The starting design was an 86-residue minibinder that sat against its target, a Hedgehog/Intein (Hint) domain-containing protein from Pseudomonadota, by pairing one strand with a target strand and laying a helix across the neighboring sheet. All the structures and changes in binding described here came from computation, not from measurement.

The target sequence: MPTISGFSSPVGCALIKGGPIGEHAVPGKIKPGDTLLSVEHITDGTPPTRVDRTDEFSIHATKGGVIENTTTDTSGQFLHVLWSSNEA

The starting binder: SNTLVLFFYREEDASLDVLLYVLLDLIEMARSNGYKELIFEDLTISPKELEKIVRGLRRDAKRTGKYSVTARPKSKTKARIVIRFN

Modelled complex:
Amino acid sequence: MPTISGFSSPVGCALIKGGPIGEHAVPGKIKPGDTLLSVEHITDGTPPTRVDRTDEFSIHATKGGVIENTTTDTSGQFLHVLWSSNEA
Amino acid sequence: SNTLVLFFYREEDASLDVLLYVLLDLIEMARSNGYKELIFEDLTISPKELEKIVRGLRRDAKRTGKYSVTARPKSKTKARIVIRFN
Repeated sequence: MPTISGFSSPVGCALIKGGPIGEHAVPGKIKPGDTLLSVEHITDGTPPTRVDRTDEFSIHATKGGVIENTTTDTSGQFLHVLWSSNEA
Repeated sequence: SNTLVLFFYREEDASLDVLLYVLLDLIEMARSNGYKELIFEDLTISPKELEKIVRGLRRDAKRTGKYSVTARPKSKTKARIVIRFN
């Protein structure tokens, strides 16, 4: 669980479908230079479970609206993404 | 400020069960970090879906006694949910 205490910047939040290793489109205004606060990999089980994979993902260096990973195929499951804007 | 505002984007493929799970997790995160108010702003959701989500949130709020829920649709596709912690 990320610590968000003390943030004054807008926090974006997206619940998206996971996919193959590589690039994942994130709706909203996530962009290069923003801070990726967390990525949680959520199963569609009963009950759902979650795995913190924040260290496995990064915001794409040049493409807006994209995060990327190299380690875990999340196809058929979900990603819950939190980020903050570090620039005015 | 004691208020956390999350601009919440949801792909339609994410079921209401998964959405509810995520919202409850965020509510507990905000509570444990000491916020007095959590706002899900511009949540991607239809009014019909919102009714189901709010019912689930209010059931949890009644069961735990830790927060209250108010909500309104903003459009056919977006809503605002306000969580106030006791």

Along the binder's first strand and the loop after it, Phe7, Tyr9 and Glu11 made backbone hydrogen bonds with the target's Val11, Cys13 and Leu15. Five binder side chains, Phe8, Ala14, Val18, Leu19 and Val22, gathered around that leucine. On the helix, the binder's Tyr21 and Asp25 reached target Arg50, while binder Met29 met the target's N-terminal loop.

We began with V22M, in the middle of the binder's helix, and predicted binding was greatly reduced. The valine had rested against the target's Leu15 and His80. Methionine kept the histidine but traded Leu15 for target Ile42, which suggests that a long, flexible side chain fitted this spot less well than a compact one. The starting design remained the running best.

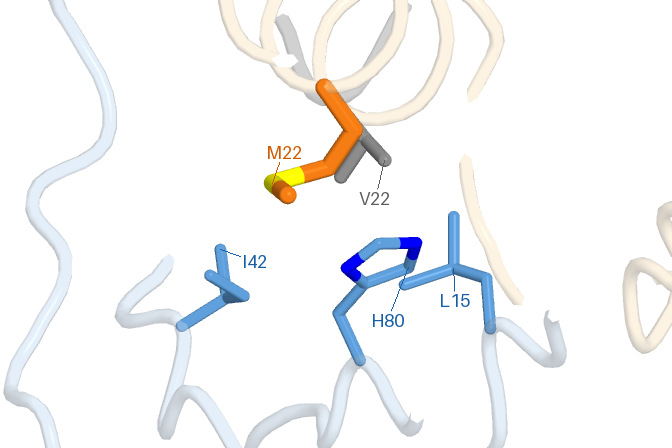
V22M is shown with the old side chain in gray, the new one in orange, and target Leu15, Ile42 and His80 in blue. Dashes in these pictures mark polar contacts in a single prediction; the text goes by what most predictions agree on, which may be fewer bonds.

The second round combined F8L on the strand with L26K on the helix, and the pair was computed to be strongly unfavorable. The smaller Leu8 still touched target Cys13 but no longer reached Leu15. Lys26 formed a salt bridge with the target's Glu40 and stayed against His80, while giving up Leu82. Lost hydrophobic packing may have outweighed the new charge pair, though neither substitution could be blamed alone. Both were dropped.

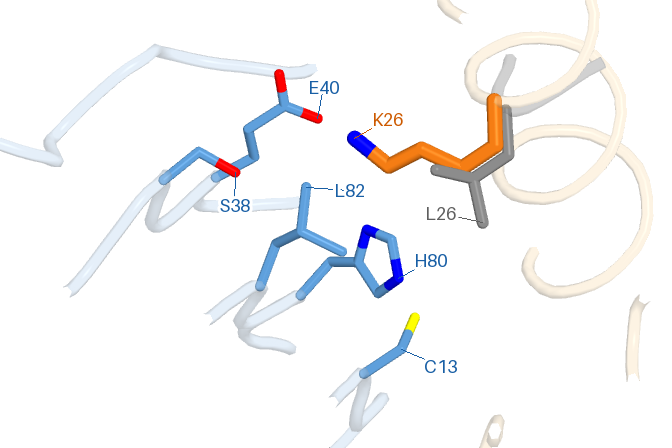
L26K is shown with target Cys13, Ser38, Glu40, His80 and Leu82.

Next came Y9R, on the binder's pairing strand, which left predicted binding essentially unchanged. Arginine lost the tyrosine's contacts with the target's Ala14 and Gly28, but kept Pro27 and the backbone hydrogen bonds to Cys13 and Leu15. The main chain probably did most of the work here. The running best kept its tyrosine.

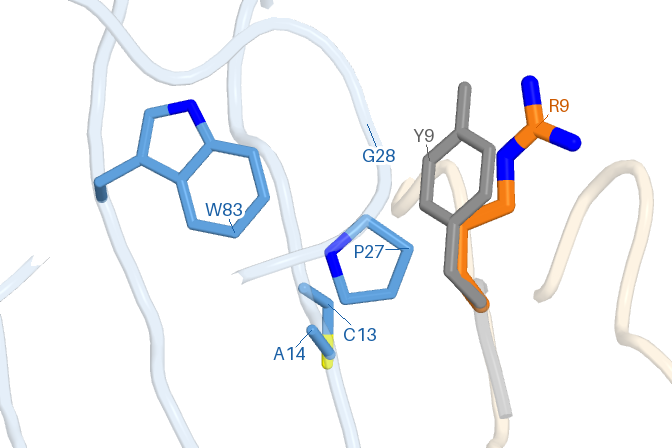
Y9R is shown beside target Cys13, Ala14, Pro27, Gly28 and Trp83.

With F8W, predicted binding was reduced. Phenylalanine had spanned the target's Cys13 and Leu15, whereas tryptophan touched only Cys13, and binder Glu11 lost its hydrogen bond to the backbone of target Lys17. Notice that a smaller and a larger side chain had now both let go of Leu15. Phenylalanine seemed to have the shape for this space, and it stayed.

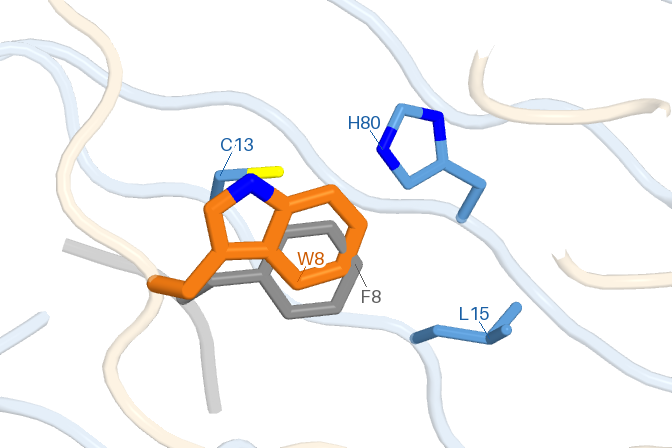
F8W is shown with target Cys13, Leu15 and His80.

The fifth round tried V22H, which was computed to be highly unfavorable. The histidine could not be placed reliably, so there were no new contacts to compare with valine's packing against target Leu15 and His80. A bulky, polar ring may simply have been hard to accommodate there. It was not kept.

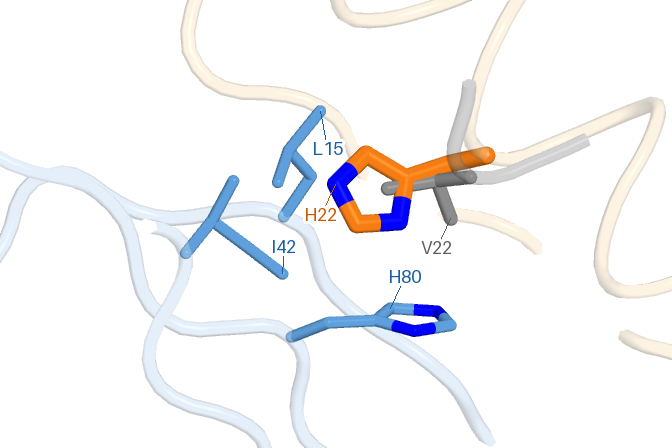
V22H is shown near target Leu15, Ile42 and His80.

One helical turn earlier, the substitution V18I improved predicted binding. Like valine, isoleucine lay against the target's Leu15 and Phe78, but it exchanged a contact with Asp44 for contacts with Ile42 and Pro48. One extra carbon apparently let it bridge more of the target's nonpolar surface. Elsewhere, binder Tyr35 gained a hydrogen bond to the backbone of target Ser5, and binder Tyr21 stopped packing against Arg50. This variant became the running best.

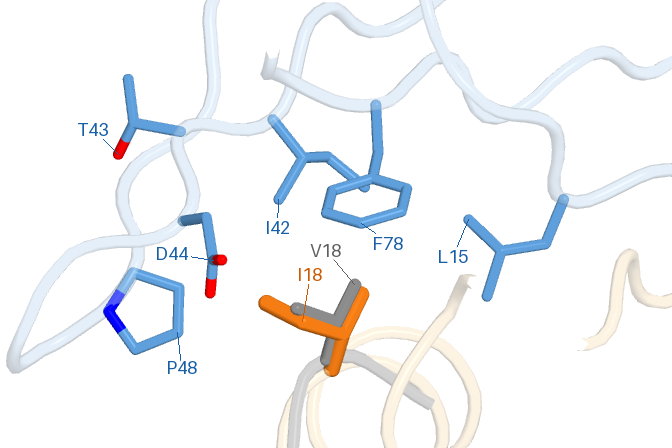
V18I is shown among target Leu15, Ile42, Thr43, Asp44, Pro48 and Phe78.

On that background, V22N reduced predicted binding. Asparagine is close to valine in size, yet it held only the target's His80 and lost Leu15, and the new hydrogen bond from binder Tyr35 disappeared too. Taken with methionine and histidine, this suggested that the position needed a side chain both compact and nonpolar. Valine remained.

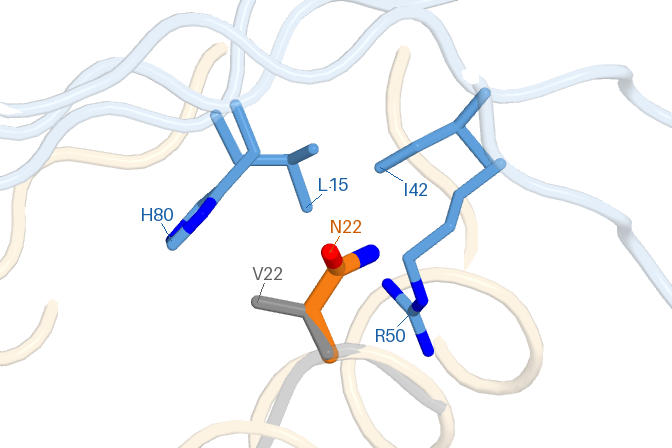
V22N is shown with target Leu15, Ile42, Arg50 and His80.

Round eight paired L4F on the strand with Y21W on the helix, and the result was computed to be unfavorable. Locally, both larger rings added contact. Phe4 settled against target Val11, which leucine had only grazed, and Trp21 kept the target's Ile42, Pro48 and Thr49 while packing against Arg50. But the tyrosine's hydrogen bond to Arg50 was gone, and the binder's Asp25, Leu26 and Tyr35 each lost a packing contact. The added bulk may have shifted the helix, and neither substitution was retained.

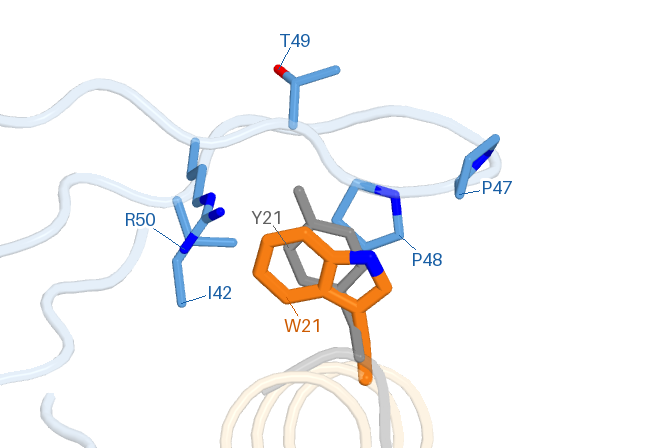
Y21W is shown against target Ile42, Pro47, Pro48, Thr49 and Arg50.

In the loop between the binder's strand and helix, D13G made no appreciable difference to predicted binding. Aspartate had leaned on target Lys17, whereas glycine only brushed it and Phe78. Binder Glu11 picked up packing against that lysine, perhaps compensating, although a few distant contacts were lost. The running best stayed as it was.

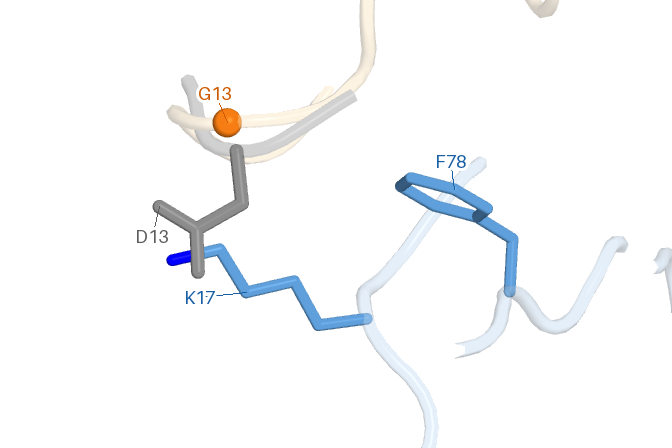
D13G is shown beside target Lys17 and Phe78.

Then came Y21T, and predicted binding was reduced. The tyrosine had covered the target's Ile42, Pro48 and Thr49 and hydrogen-bonded to Arg50, while threonine scarcely reached Pro48. Losses extended to the strand, where binder Phe7 gave up its backbone pairing with target Val11. The ring probably helped to seat the whole binder, and it was kept.

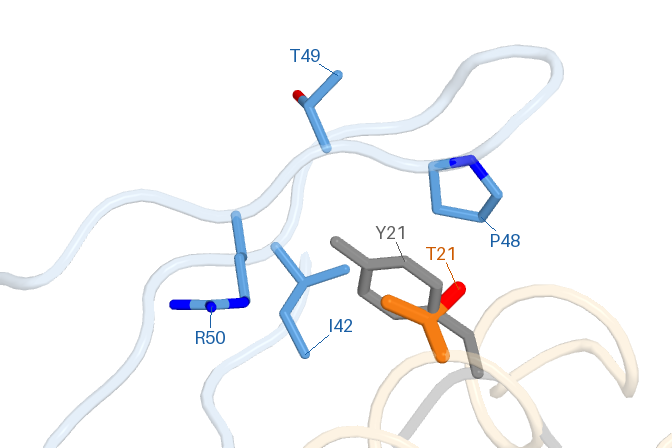
Y21T is shown with target Ile42, Pro48, Thr49 and Arg50.

Round eleven made two loop substitutions, E11W and A14L, which together were computed to be very unfavorable. Trp11 kept the backbone pairing with target Leu15 and spread over Ile16, Ala25 and Pro27, but lacked glutamate's hydrogen bond to the Lys17 backbone. Leu14 added the target's Ile16 and Lys17 to alanine's contacts with Leu15 and Phe78, while binder Asp13 came off the lysine. The lost hydrogen bond or crowding in the loop might have been responsible, but the two substitutions could not be judged separately. Both were set aside.

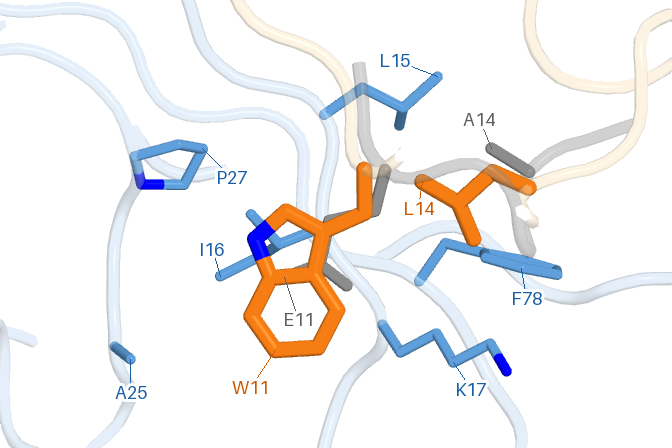
E11W and A14L are shown with target Leu15, Ile16, Lys17, Ala25, Pro27 and Phe78.

Back on the helix, D25N was computed to be favorable. Aspartate had formed a salt bridge with target Arg50, but it also sat close to the negatively charged target Glu40. Neutral asparagine gave up the salt bridge and still lay against the arginine, and binder Tyr21 regained its packing there. Relief of the repulsion was plausibly worth more than the charge pair. The running best now carried V18I and D25N.

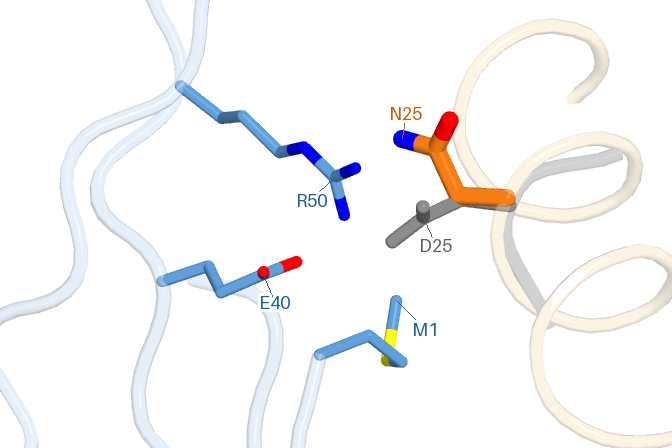
D25N is shown with target Met1, Glu40 and Arg50.

The next round brought A14I and L26D together, and predicted binding was improved. In the loop, Ile14 kept the target's Leu15 and Phe78 and added Ile16 and Lys17. On the helix, Asp26 replaced leucine's packing against target His80 and Leu82 with a hydrogen bond to the histidine. Binder Leu6 now reached target Cys13 and Leu82, although binder Ile18 lost Ile42.

Either substitution, or both, could have supplied the gain. Recall that leucine at position 14 had touched the same four target residues in a pair that fared badly, so those contacts alone guaranteed nothing. Both A14I and L26D joined the running best.

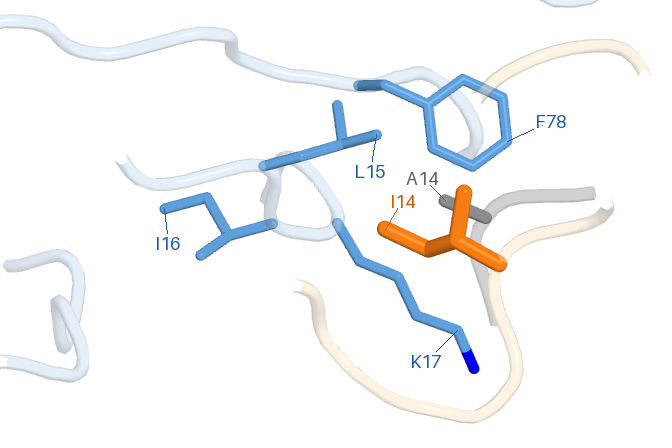
A14I is shown among target Leu15, Ile16, Lys17 and Phe78.

After F7Y, on the binder's strand, predicted binding was about the same. Either ring lay against target Pro10, and the backbone hydrogen bonds to Val11 and Cys13 persisted. The added hydroxyl found no partner on the target, which may explain why it mattered so little. Phenylalanine stayed.

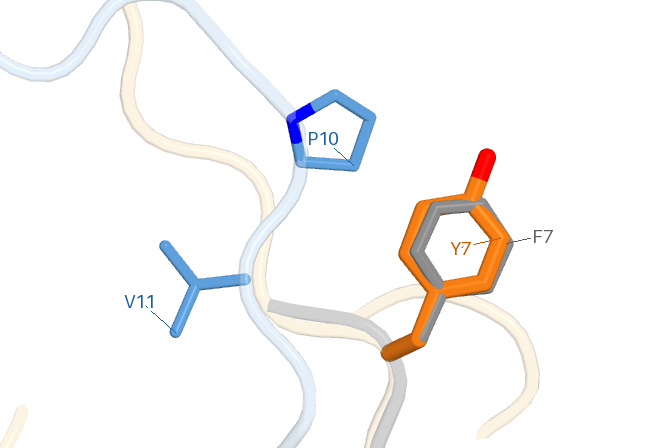
F7Y is shown beside target Pro10 and Val11.

Farther along the binder's helix, E28I was computed to be neutral. Glutamate and isoleucine each touched only target Met1, so this peripheral site seemed to care little whether the side chain was charged or nonpolar. A new hydrogen bond from binder Tyr21 to the backbone of target Pro48 brought no evident benefit, and the substitution was not carried forward.

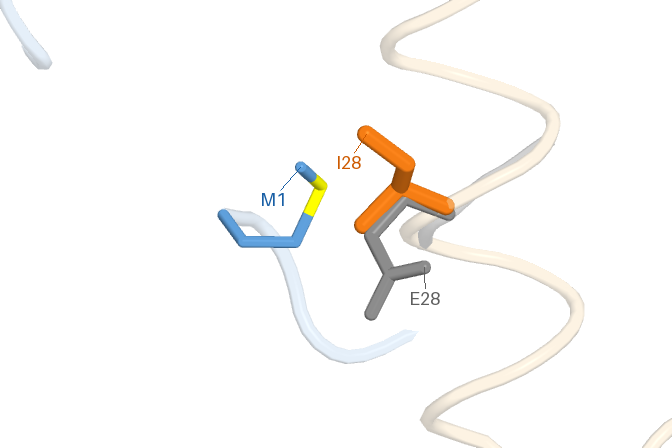
E28I is shown next to target Met1.

The substitution Y9E also left predicted binding effectively unchanged. Glutamate preserved the backbone pairing with target Cys13 and Leu15, as well as the contacts with Ala14, Pro27 and Gly28, though binder Asn33 lost its hold on target Ile4 and Ser5. Aromatic, positive and negative side chains had now performed alike at position 9, again pointing to the backbone. The running best did not change.

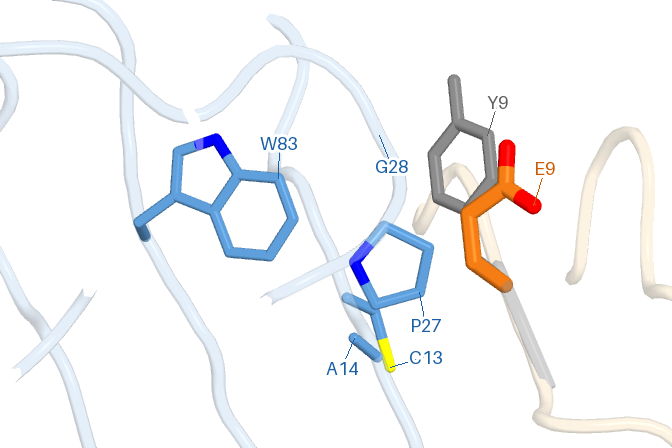
Y9E is shown with target Cys13, Ala14, Pro27, Gly28 and Trp83.

At the end of the helix, N33M had little effect on predicted binding. Asparagine had touched the target's Thr3, Ile4 and Ser5 and hydrogen-bonded to the backbone of the latter two. Methionine turned to target Phe7 instead, and binder Met29 moved from the target's Met1 and Ile4 to Leu82. The target's N-terminal loop apparently tolerated more than one arrangement. Asparagine was retained.

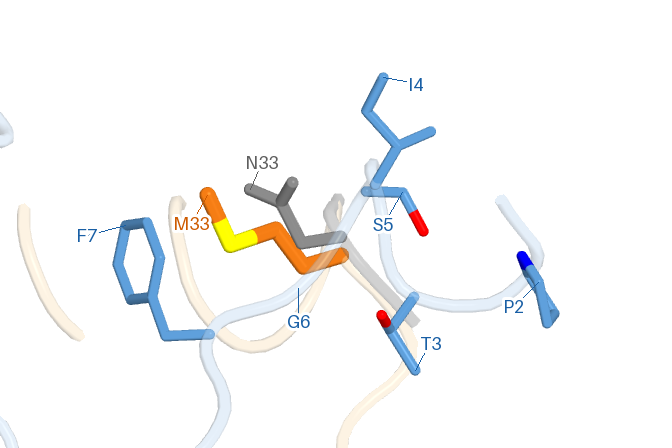
N33M is shown along target Pro2, Thr3, Ile4, Ser5, Gly6 and Phe7.

The best design overall was therefore the one from round thirteen, carrying A14I, V18I, D25N and L26D. Its predicted binding was greatly improved over the start, and its interface was modelled with confidence.

Its sequence: SNTLVLFFYREEDISLDILLYVLLNDIEMARSNGYKELIFEDLTISPKELEKIVRGLRRDAKRTGKYSVTARPKSKTKARIVIRFN

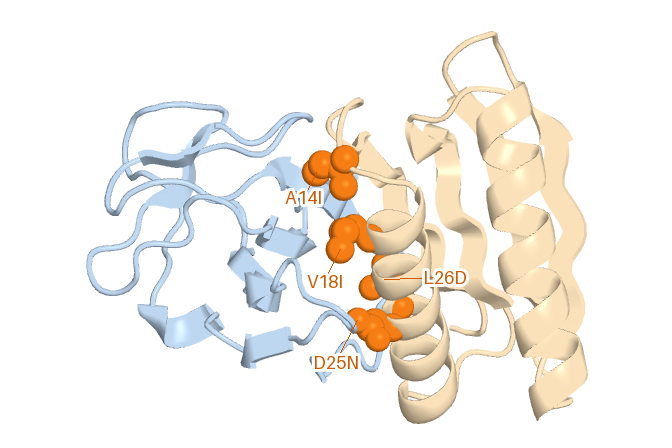
The whole final complex is shown with the target in pale blue, the binder in pale orange, and the side chains that differ from the start as orange spheres.

So what did this target want from a binder? The predictions favored a strand paired with the target's Val11, Cys13 and Leu15, with nonpolar side chains enclosing that leucine. On the binder, that meant phenylalanine at 8, isoleucine at 18 and a compact valine at 22. They also favored tyrosine at 21 against the target's Pro48 loop, and a neutral amide at 25, where target Glu40 lay near Arg50. Isoleucine at 14 and aspartate at 26 were supported only as a pair, while binder positions 7, 9, 13, 28 and 33 tolerated the replacements tried.

The predictions argued against longer or polar side chains at binder position 22, tryptophan at 8 and a short side chain at 21. They also counseled caution about adding bulk at several sites at once, since larger side chains could touch more of the target while costing hydrogen bonds and packing that the binder already had.